# Substitutions in a nanobody modelled against acylphosphatase-2

Target, acylphosphatase-2: MSALTKASGSLKSVDYEVFGRVQGVCFRMYTEEEARKLGVVGWVKNTSQGTVTGQVQGPEDKVNAMKSWLSKVGSPSSRIDRTKFSNEKEISKLDFSGFSTRY

Starting nanobody (VHH): DVQLVESGGGLVHPGGSLRLSCAASGRTFNIPLMGWFRQAPGKDREFVAAIVLSGGTTYYADSVQGRFTISRDNDKNSVYLQMNSLKPEDTAVYYCAARQVLEYGGEYYSKEYWGRGTQVTVSS

Structure prediction before any mutation:
């Protein structure tokens, strides 16, 4: 049981894909750092299509903060053109123990 | 449309300081991120510093960490770059940048705006 579930009501899961100049700009590294700061779990990956994709889980307010970062901020050198969120749903438990980069 | 105007550039000796300003005008709603980039002669444009206007989180390039400080005023339409302990390697045109983000149909779309730049020269 994570410390996050002790303090909150519902847990959320959301998938994301970030479009733009988002590869080769340390996007994944900054995504891990932001996720760690917020206390959310999941993963981030570069795709062969040039996008960054992944999954975020945690308390609703923390997932919403992570969505804001993924759509509005990103890594400093990135250019975000568009961010899509999908499969947003309430979950009963976290599917991951931390936040990791996938290759 | 968002217009960005930089000021505060100039000539300074090594070890000196300059403060750059960037004023945003026009349709300045939904601008969550502003920052600074620079381009030295013969080099690609590189990231310097950025600030998230909500909450004030800052980001810095390794080459300027500890020497430069990005900040904003309370109206959130202006950002500043305090540049201390300047080195010849900091010589460049400094550009202000802003990111506008709008939501349509559950997706988020971004547009980048750039200023004309201000010259900073660090020389003996």
């Amino acid at each position: 049981m994570s410390a996050l579930t002790k303090a909150s009501g519902s847990l959320k899961s959301v998938d994301y894909e970030v479009f733009g100049r988002v590869q080769g700009v340390c996007f994944r590294m900054y995504t891990e750092e932001e996720a760690r700061k917020l206390g959310v779990v999941g993963w981030v990956k570069n795709t062969s299509q040039g996008t960054v994709t992944g999954q975020v889980q945690g308390p609703e307010d923390k997932v919403n903060a992570m969505k804001s970062w993924l759509s509005k901020v990103g890594s400093p050198s990135s250019r975000i053109d568009r961010t899509k969120f999908s499969n947003e749903k309430e979950i009963s438990k976290l599917d991951f123990s931390g936040f990791s980069t996938r290759y | 449309d968002v217009q960005l105007v930089e000021s505060g550039g100039g000539l300074v000796h090594p070890g000196g300081s300059l403060r750059l300003s960037c004023a945003a005008s026009g349709r300045t709603f939904n601008i969550p991120l502003m920052g600074w980039f620079r381009q030295a002669p013969g080099k690609d444009r590189e990231f310097v510093a950025a600030i998230v206007l909500s909450g004030g989180t800052t980001y810095y390039a390794d080459s300027v960490q500890g020497r430069f400080t990005i900040s904003r005023d309370n109206d959130k339409n202006s950002v500043y770059l305090q540049m201390n302990s300047l080195k010849p390697e900091d010589t460049a045109v400094y550009y202000c940048a802003a990111r506008q983000v709008l939501e349509y149909g559950g997706e988020y779309y971004s547009k980048e705006y750039w200023g004309r730049g201000t010259q900073v020269t660090v020389s003996s």

The site on the target spans a helix bearing Trp69, Ser71, Lys72 and Val73, a loop containing Pro76 and Ser78, and a strand from Arg79 to Phe85. The binder's first two complementarity-determining regions, CDR1 and CDR2, face the helix, while CDR3 touches the helix and runs along the strand. Residues are numbered sequentially along each chain rather than by an antibody scheme, and all substitutions are in the binder.

Structures and outcomes alike are computed rather than measured, with each effect obtained by comparing predicted interfaces.

## 1. p.Ser110Asp and p.Glu112Asp

The variant combining p.Ser110Asp and p.Glu112Asp is classified as strongly reducing predicted affinity relative to the starting design. In the original CDR3, Ser110 hydrogen-bonds to the backbone of target Ile80 and pairs its main chain with target Asp81, while Glu112 rests against target Arg79. The variant cannot be placed reliably. A carboxylate near target Asp81 may be repelled, but the substitutions are not separated here. The starting design remains the running best.

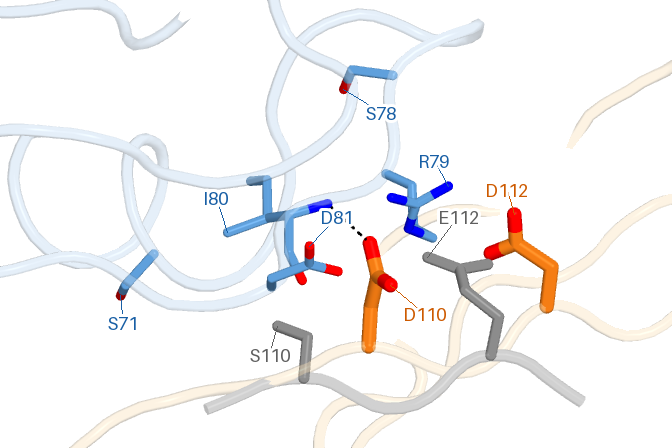
Binder p.Ser110Asp and p.Glu112Asp are shown near target Arg79, Ile80 and Asp81, with old side chains in gray, new ones in orange and target residues in blue. Throughout, dashed lines are the polar contacts of just the one model drawn; the text counts only contacts that most of the models share.

## 2. p.Leu33Tyr

Benchmarked against the running best, the p.Leu33Tyr variant ranks far lower for predicted binding. Leu33 in CDR1 makes a hydrophobic contact with target Val73, and with tyrosine no dependable binding geometry emerges. The longer, rigid ring probably does not fit against the helix.

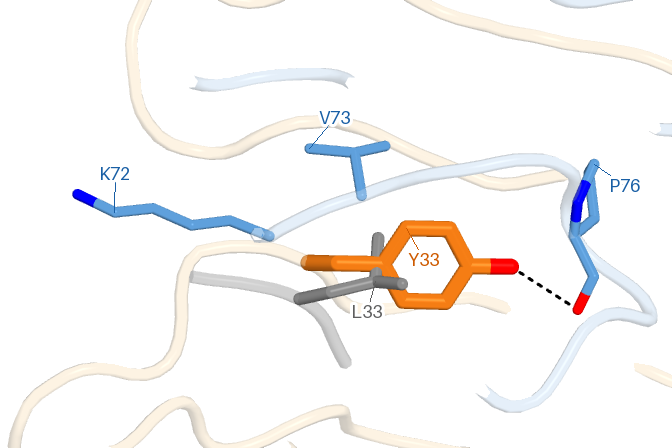
Binder p.Leu33Tyr is shown with target Lys72, Val73 and Pro76.

## 3. p.Pro32Val

The p.Pro32Val substitution compromises predicted affinity for the target. Pro32 in CDR1 lies against target Lys72, whereas the valine variant's placement is uncertain. Both residues are small and nonpolar, so the loss may reflect the backbone restraint that the proline ring supplies.

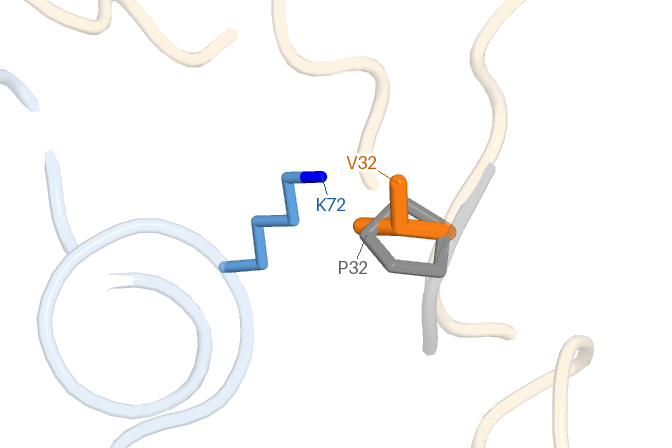
Binder p.Pro32Val is shown beside target Lys72.

## 4. p.Ser110Ala

Following p.Ser110Ala, the target is expected to be bound better than by the running best. Binder Ala110 exchanges serine's hydrogen bond to the backbone of target Ile80 for packing against that residue, and keeps the main-chain bond to target Asp81. Binder Arg99 also gains contact with target Ile80. A methyl group may suit this spot better than a hydroxyl, which must shed water to form its bond. This variant becomes the running best.

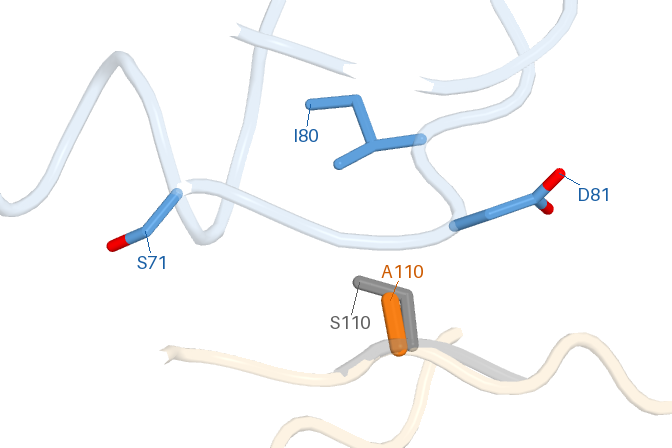
Binder p.Ser110Ala is shown with target Ser71, Ile80 and Asp81.

## 5. p.Leu33Ile

The p.Leu33Ile change seems to hurt modelled binding. Where binder Leu33 sits against target Val73, isoleucine only grazes target Lys72 and Val73, and binder Tyr59 also loses its contact with that valine. Because the side chains are isomers, shape is the likely cause: branching nearer the backbone appears to spoil the fit. Leucine is retained.

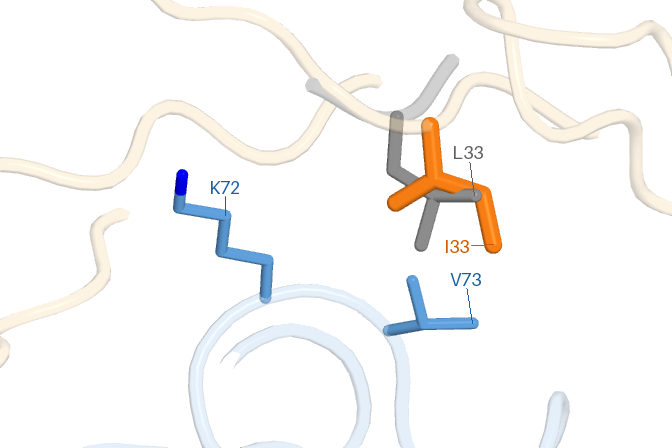
Binder p.Leu33Ile is shown with target Lys72 and Val73.

## 6. p.Tyr59Phe and p.Val101Ala

With p.Tyr59Phe and p.Val101Ala installed, the nanobody is predicted to be a far inferior binder. In the running best, Tyr59 in CDR2 hydrogen-bonds to target Trp69 and contacts target Val73 and Pro76, while Val101 in CDR3 meets target Lys72. The variant yields no trustworthy complex. It lacks both the tyrosine hydroxyl and some of valine's nonpolar surface, and either loss could be responsible. Neither substitution is kept.

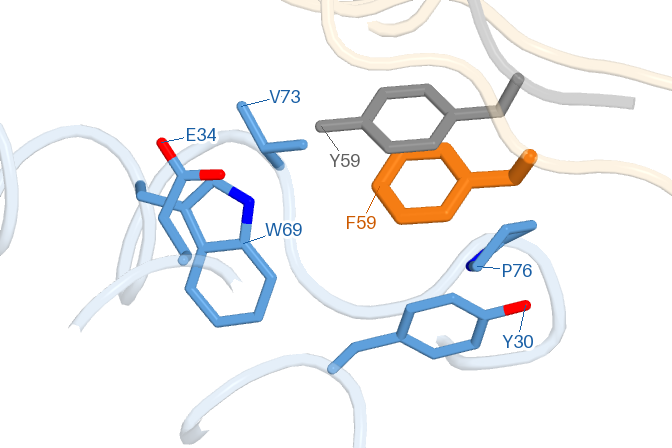
Binder p.Tyr59Phe is shown with target Tyr30, Glu34, Trp69, Val73 and Pro76.

## 7. p.Glu112Asp

The p.Glu112Asp variant is classified by prediction as affinity-enhancing. Binder Glu112 leans on target Arg79, which the shorter aspartate scarcely reaches. Binder Val52 also loses contact with target Val73, and binder Tyr59 gives up its bond to target Trp69 and its packing against target Pro76. These losses do not explain the gain. The result casts suspicion on binder Asp110 in variant 1, although the backgrounds differ. Asp112 joins Ala110 in the running best.

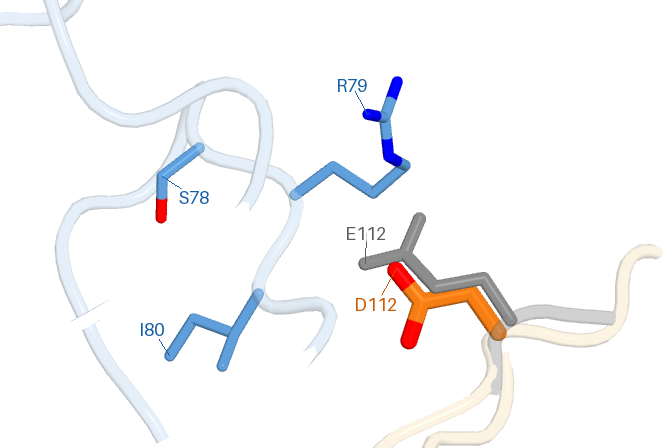
Binder p.Glu112Asp is shown with target Ser78, Arg79 and Ile80.

## 8. p.Arg99Thr

Compared with the running best, the p.Arg99Thr variant ranks far lower for computed binding. Arg99 in CDR3 hydrogen-bonds to the backbone of target Lys72 and Val73 and lies against target Lys72 and Ile80. With threonine, the docking is unresolved. Arginine's long, positively charged side chain suits the carbonyl oxygens exposed at a helix end, and threonine is probably too short to reach them.

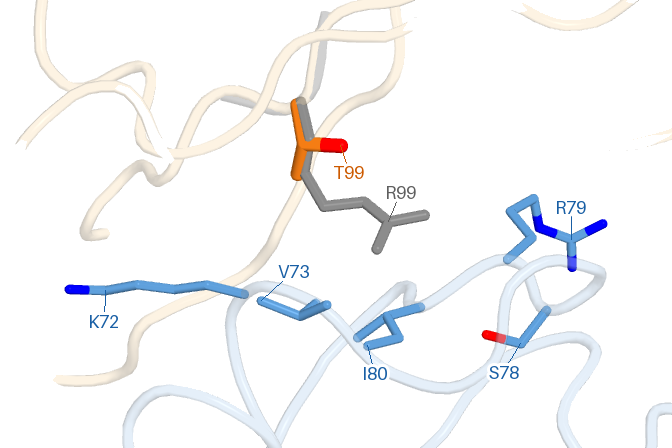
Binder p.Arg99Thr is overlaid on the earlier design's pose, with target Lys72, Val73, Ser78 and Ile80.

## 9. p.Leu33Phe

The p.Leu33Phe substitution severely compromises predicted affinity. Binder Leu33 still contacts target Val73 in the running best, but the variant adopts no well-defined position. Since phenylalanine fails as tyrosine does, aromatic bulk is a likelier problem than the hydroxyl. Together with isoleucine, these results suggest a space closely matched to leucine.

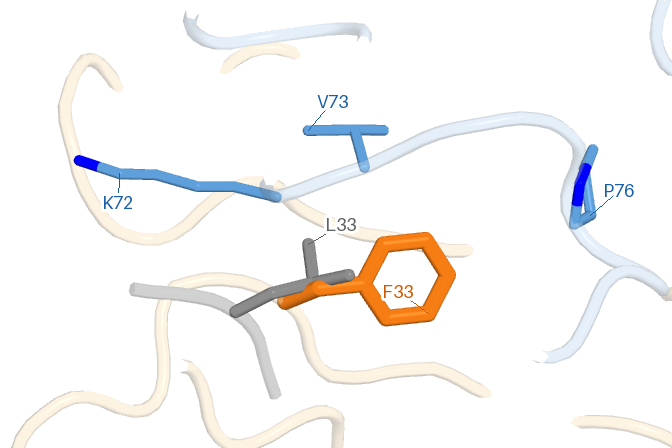
Binder p.Leu33Phe is shown with target Lys72, Val73 and Pro76.

## 10. p.Ala110Ser

Following the reversion p.Ala110Ser, the target is expected to be bound far worse than by the running best. Binder Ser110 recovers the hydrogen bond to the backbone of target Ile80 in place of alanine's packing, and the main-chain bond to target Asp81 persists. As in variant 4, a small nonpolar contact appears to be worth more here than an added hydrogen bond. Alanine stays.

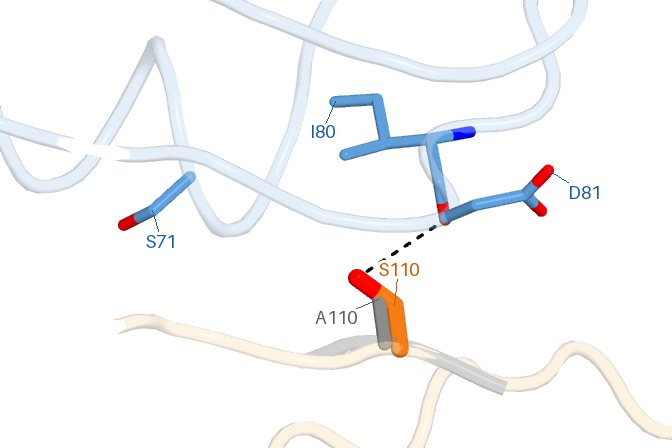
Binder p.Ala110Ser is shown with target Ser71, Ile80 and Asp81.

## 11. p.Gly55Ser and p.Gly106Asn

Together, p.Gly55Ser and p.Gly106Asn seem to help predicted binding. Position 55 in CDR2 has no persistent target contact with either residue. In CDR3, Gly106 only brushes target Phe85, whereas Asn106 forms a main-chain hydrogen bond with it, extending the pairing along the strand. Replacing flexible glycine may steady the loop in a suitable conformation, but neither substitution is tested alone, so the credit cannot be assigned. Both enter the running best.

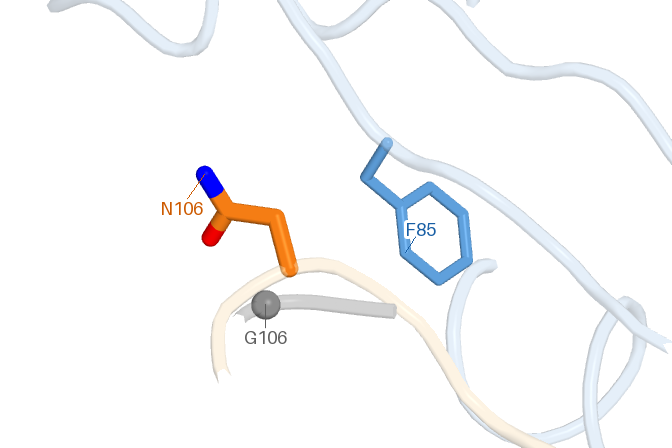
Binder p.Gly106Asn is shown beside target Phe85.

## 12. p.Ala110Lys

With p.Ala110Lys installed, the nanobody is expected to prove a much poorer binder. Binder Ala110 fits against target Ile80 while its backbone bonds to target Asp81, and lysine leaves no convincing arrangement. Although its charge complements that aspartate, the long side chain probably lacks room where the backbones approach so closely.

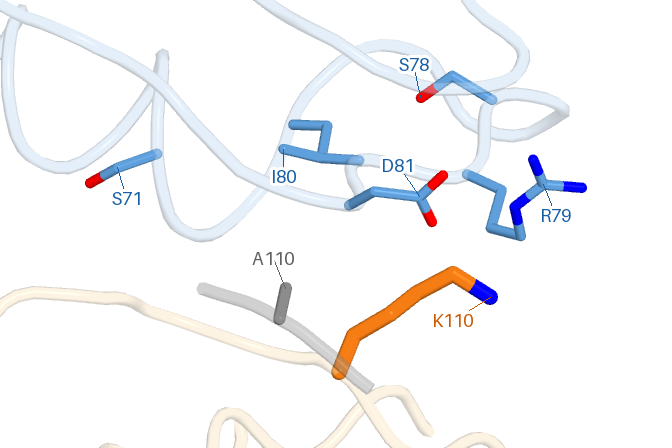
Binder p.Ala110Lys is shown with target Ser71, Arg79, Ile80 and Asp81.

## 13. p.Pro32Val and p.Asn106Ser

The variant carrying p.Pro32Val and p.Asn106Ser is classified as strongly reducing modelled affinity. Binder Val32 preserves proline's contact with target Lys72, and binder Ser106 keeps the main-chain bond to target Phe85, so the contacts leave the drop unexplained. Valine is unfavorable alone in variant 3 and plausibly contributes, while the serine's share is unknown. Both are discarded.

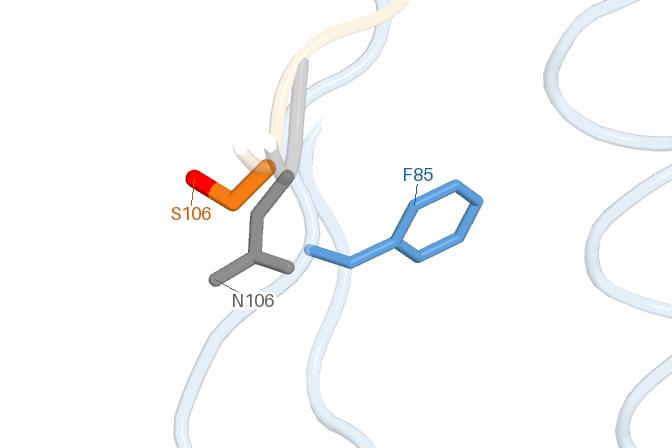
Binder p.Asn106Ser is shown beside target Phe85.

## 14. p.Tyr108Trp

Against the running best, the p.Tyr108Trp variant ranks far lower for predicted binding. Tyr108 in CDR3 nestles against target Ser71 and Phe85 and shares a backbone hydrogen bond with target Thr83. The tryptophan variant has no reliable pose. Its larger ring system may crowd the space between helix and strand and disturb the backbone pairing.

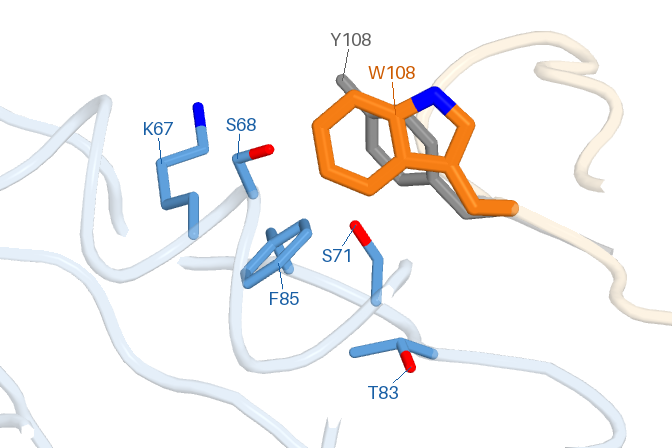
Binder p.Tyr108Trp is shown with target Lys67, Ser68, Ser71, Thr83 and Phe85.

## 15. p.Arg99Tyr and p.Tyr109Gln

The p.Arg99Tyr and p.Tyr109Gln substitutions together greatly compromise computed affinity. In the running best, binder Arg99 hydrogen-bonds to the backbone of target Val73 and Ser78, and binder Tyr109 rests on target Arg82. The variant's orientation is too uncertain to assign contacts. Losing the arginine could account for the result, as variant 8 suggests, but removing the aromatic surface at position 109 may also matter.

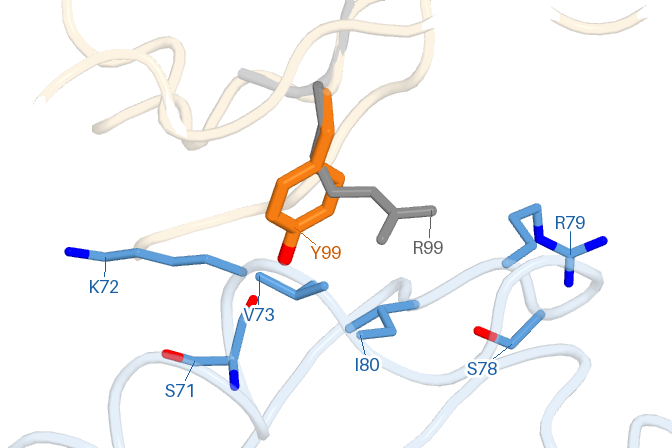
Binder p.Arg99Tyr is overlaid on the earlier design's pose, with target Lys72, Val73, Ser78 and Ile80.

## 16. p.Tyr108Trp and p.Tyr109Trp

Following p.Tyr108Trp and p.Tyr109Trp, the target is predicted to be bound far worse than by the running best. Binder Tyr108 engages target Ser71, Thr83 and Phe85, and binder Tyr109 engages target Arg82, but the paired tryptophans give no credible complex. The substitution at 108 is already damaging alone. The second tryptophan does not rescue it, and its own effect remains undetermined.

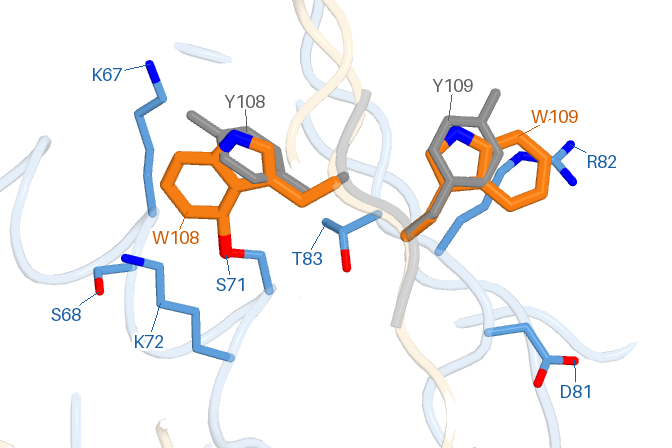
Binder p.Tyr108Trp and p.Tyr109Trp are shown with target Ser71, Asp81, Arg82 and Thr83.

## Final design

The overall best is variant 11, which carries p.Gly55Ser, p.Gly106Asn, p.Ser110Ala and p.Glu112Asp. It ranks far above the starting design for predicted binding, and its interface is modelled with moderate confidence.

Final nanobody: DVQLVESGGGLVHPGGSLRLSCAASGRTFNIPLMGWFRQAPGKDREFVAAIVLSSGTTYYADSVQGRFTISRDNDKNSVYLQMNSLKPEDTAVYYCAARQVLEYGNEYYAKDYWGRGTQVTVSS

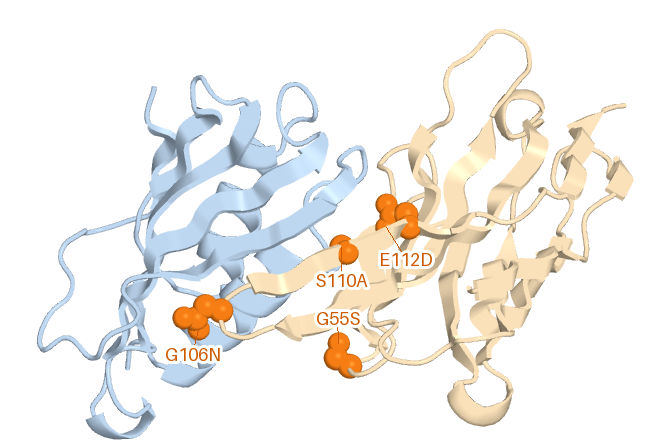
The final complex is shown with the target in pale blue, the binder in pale orange and the side chains that differ from the start as orange spheres.

## What the predictions favor

Along the target strand, the predictions favor main-chain pairing of binder positions 106, 108 and 110 with target Phe85, Thr83 and Asp81, respectively. They prefer a small nonpolar alanine at 110, tyrosine over tryptophan at 108, and aspartate over glutamate at 112. Binder Asn106 and Ser55 are supported only as a pair. Binder Glu107 forms a salt bridge with target Arg82, binder Tyr109 lies against the same arginine, and framework Phe47 meets target Pro76, although no variant isolates these contributions.

At the target helix, the predictions favor binder Arg99 donating hydrogen bonds to the backbone, binder Leu33 against target Val73, and binder Pro32 against target Lys72. Binder Tyr59 and Val101 complete this patch, and trimming both together is disfavored. The other changes to avoid are aromatic residues or isoleucine at 33, valine at 32, loss of arginine at 99, added bulk at 108, and serine, lysine or probably aspartate at 110.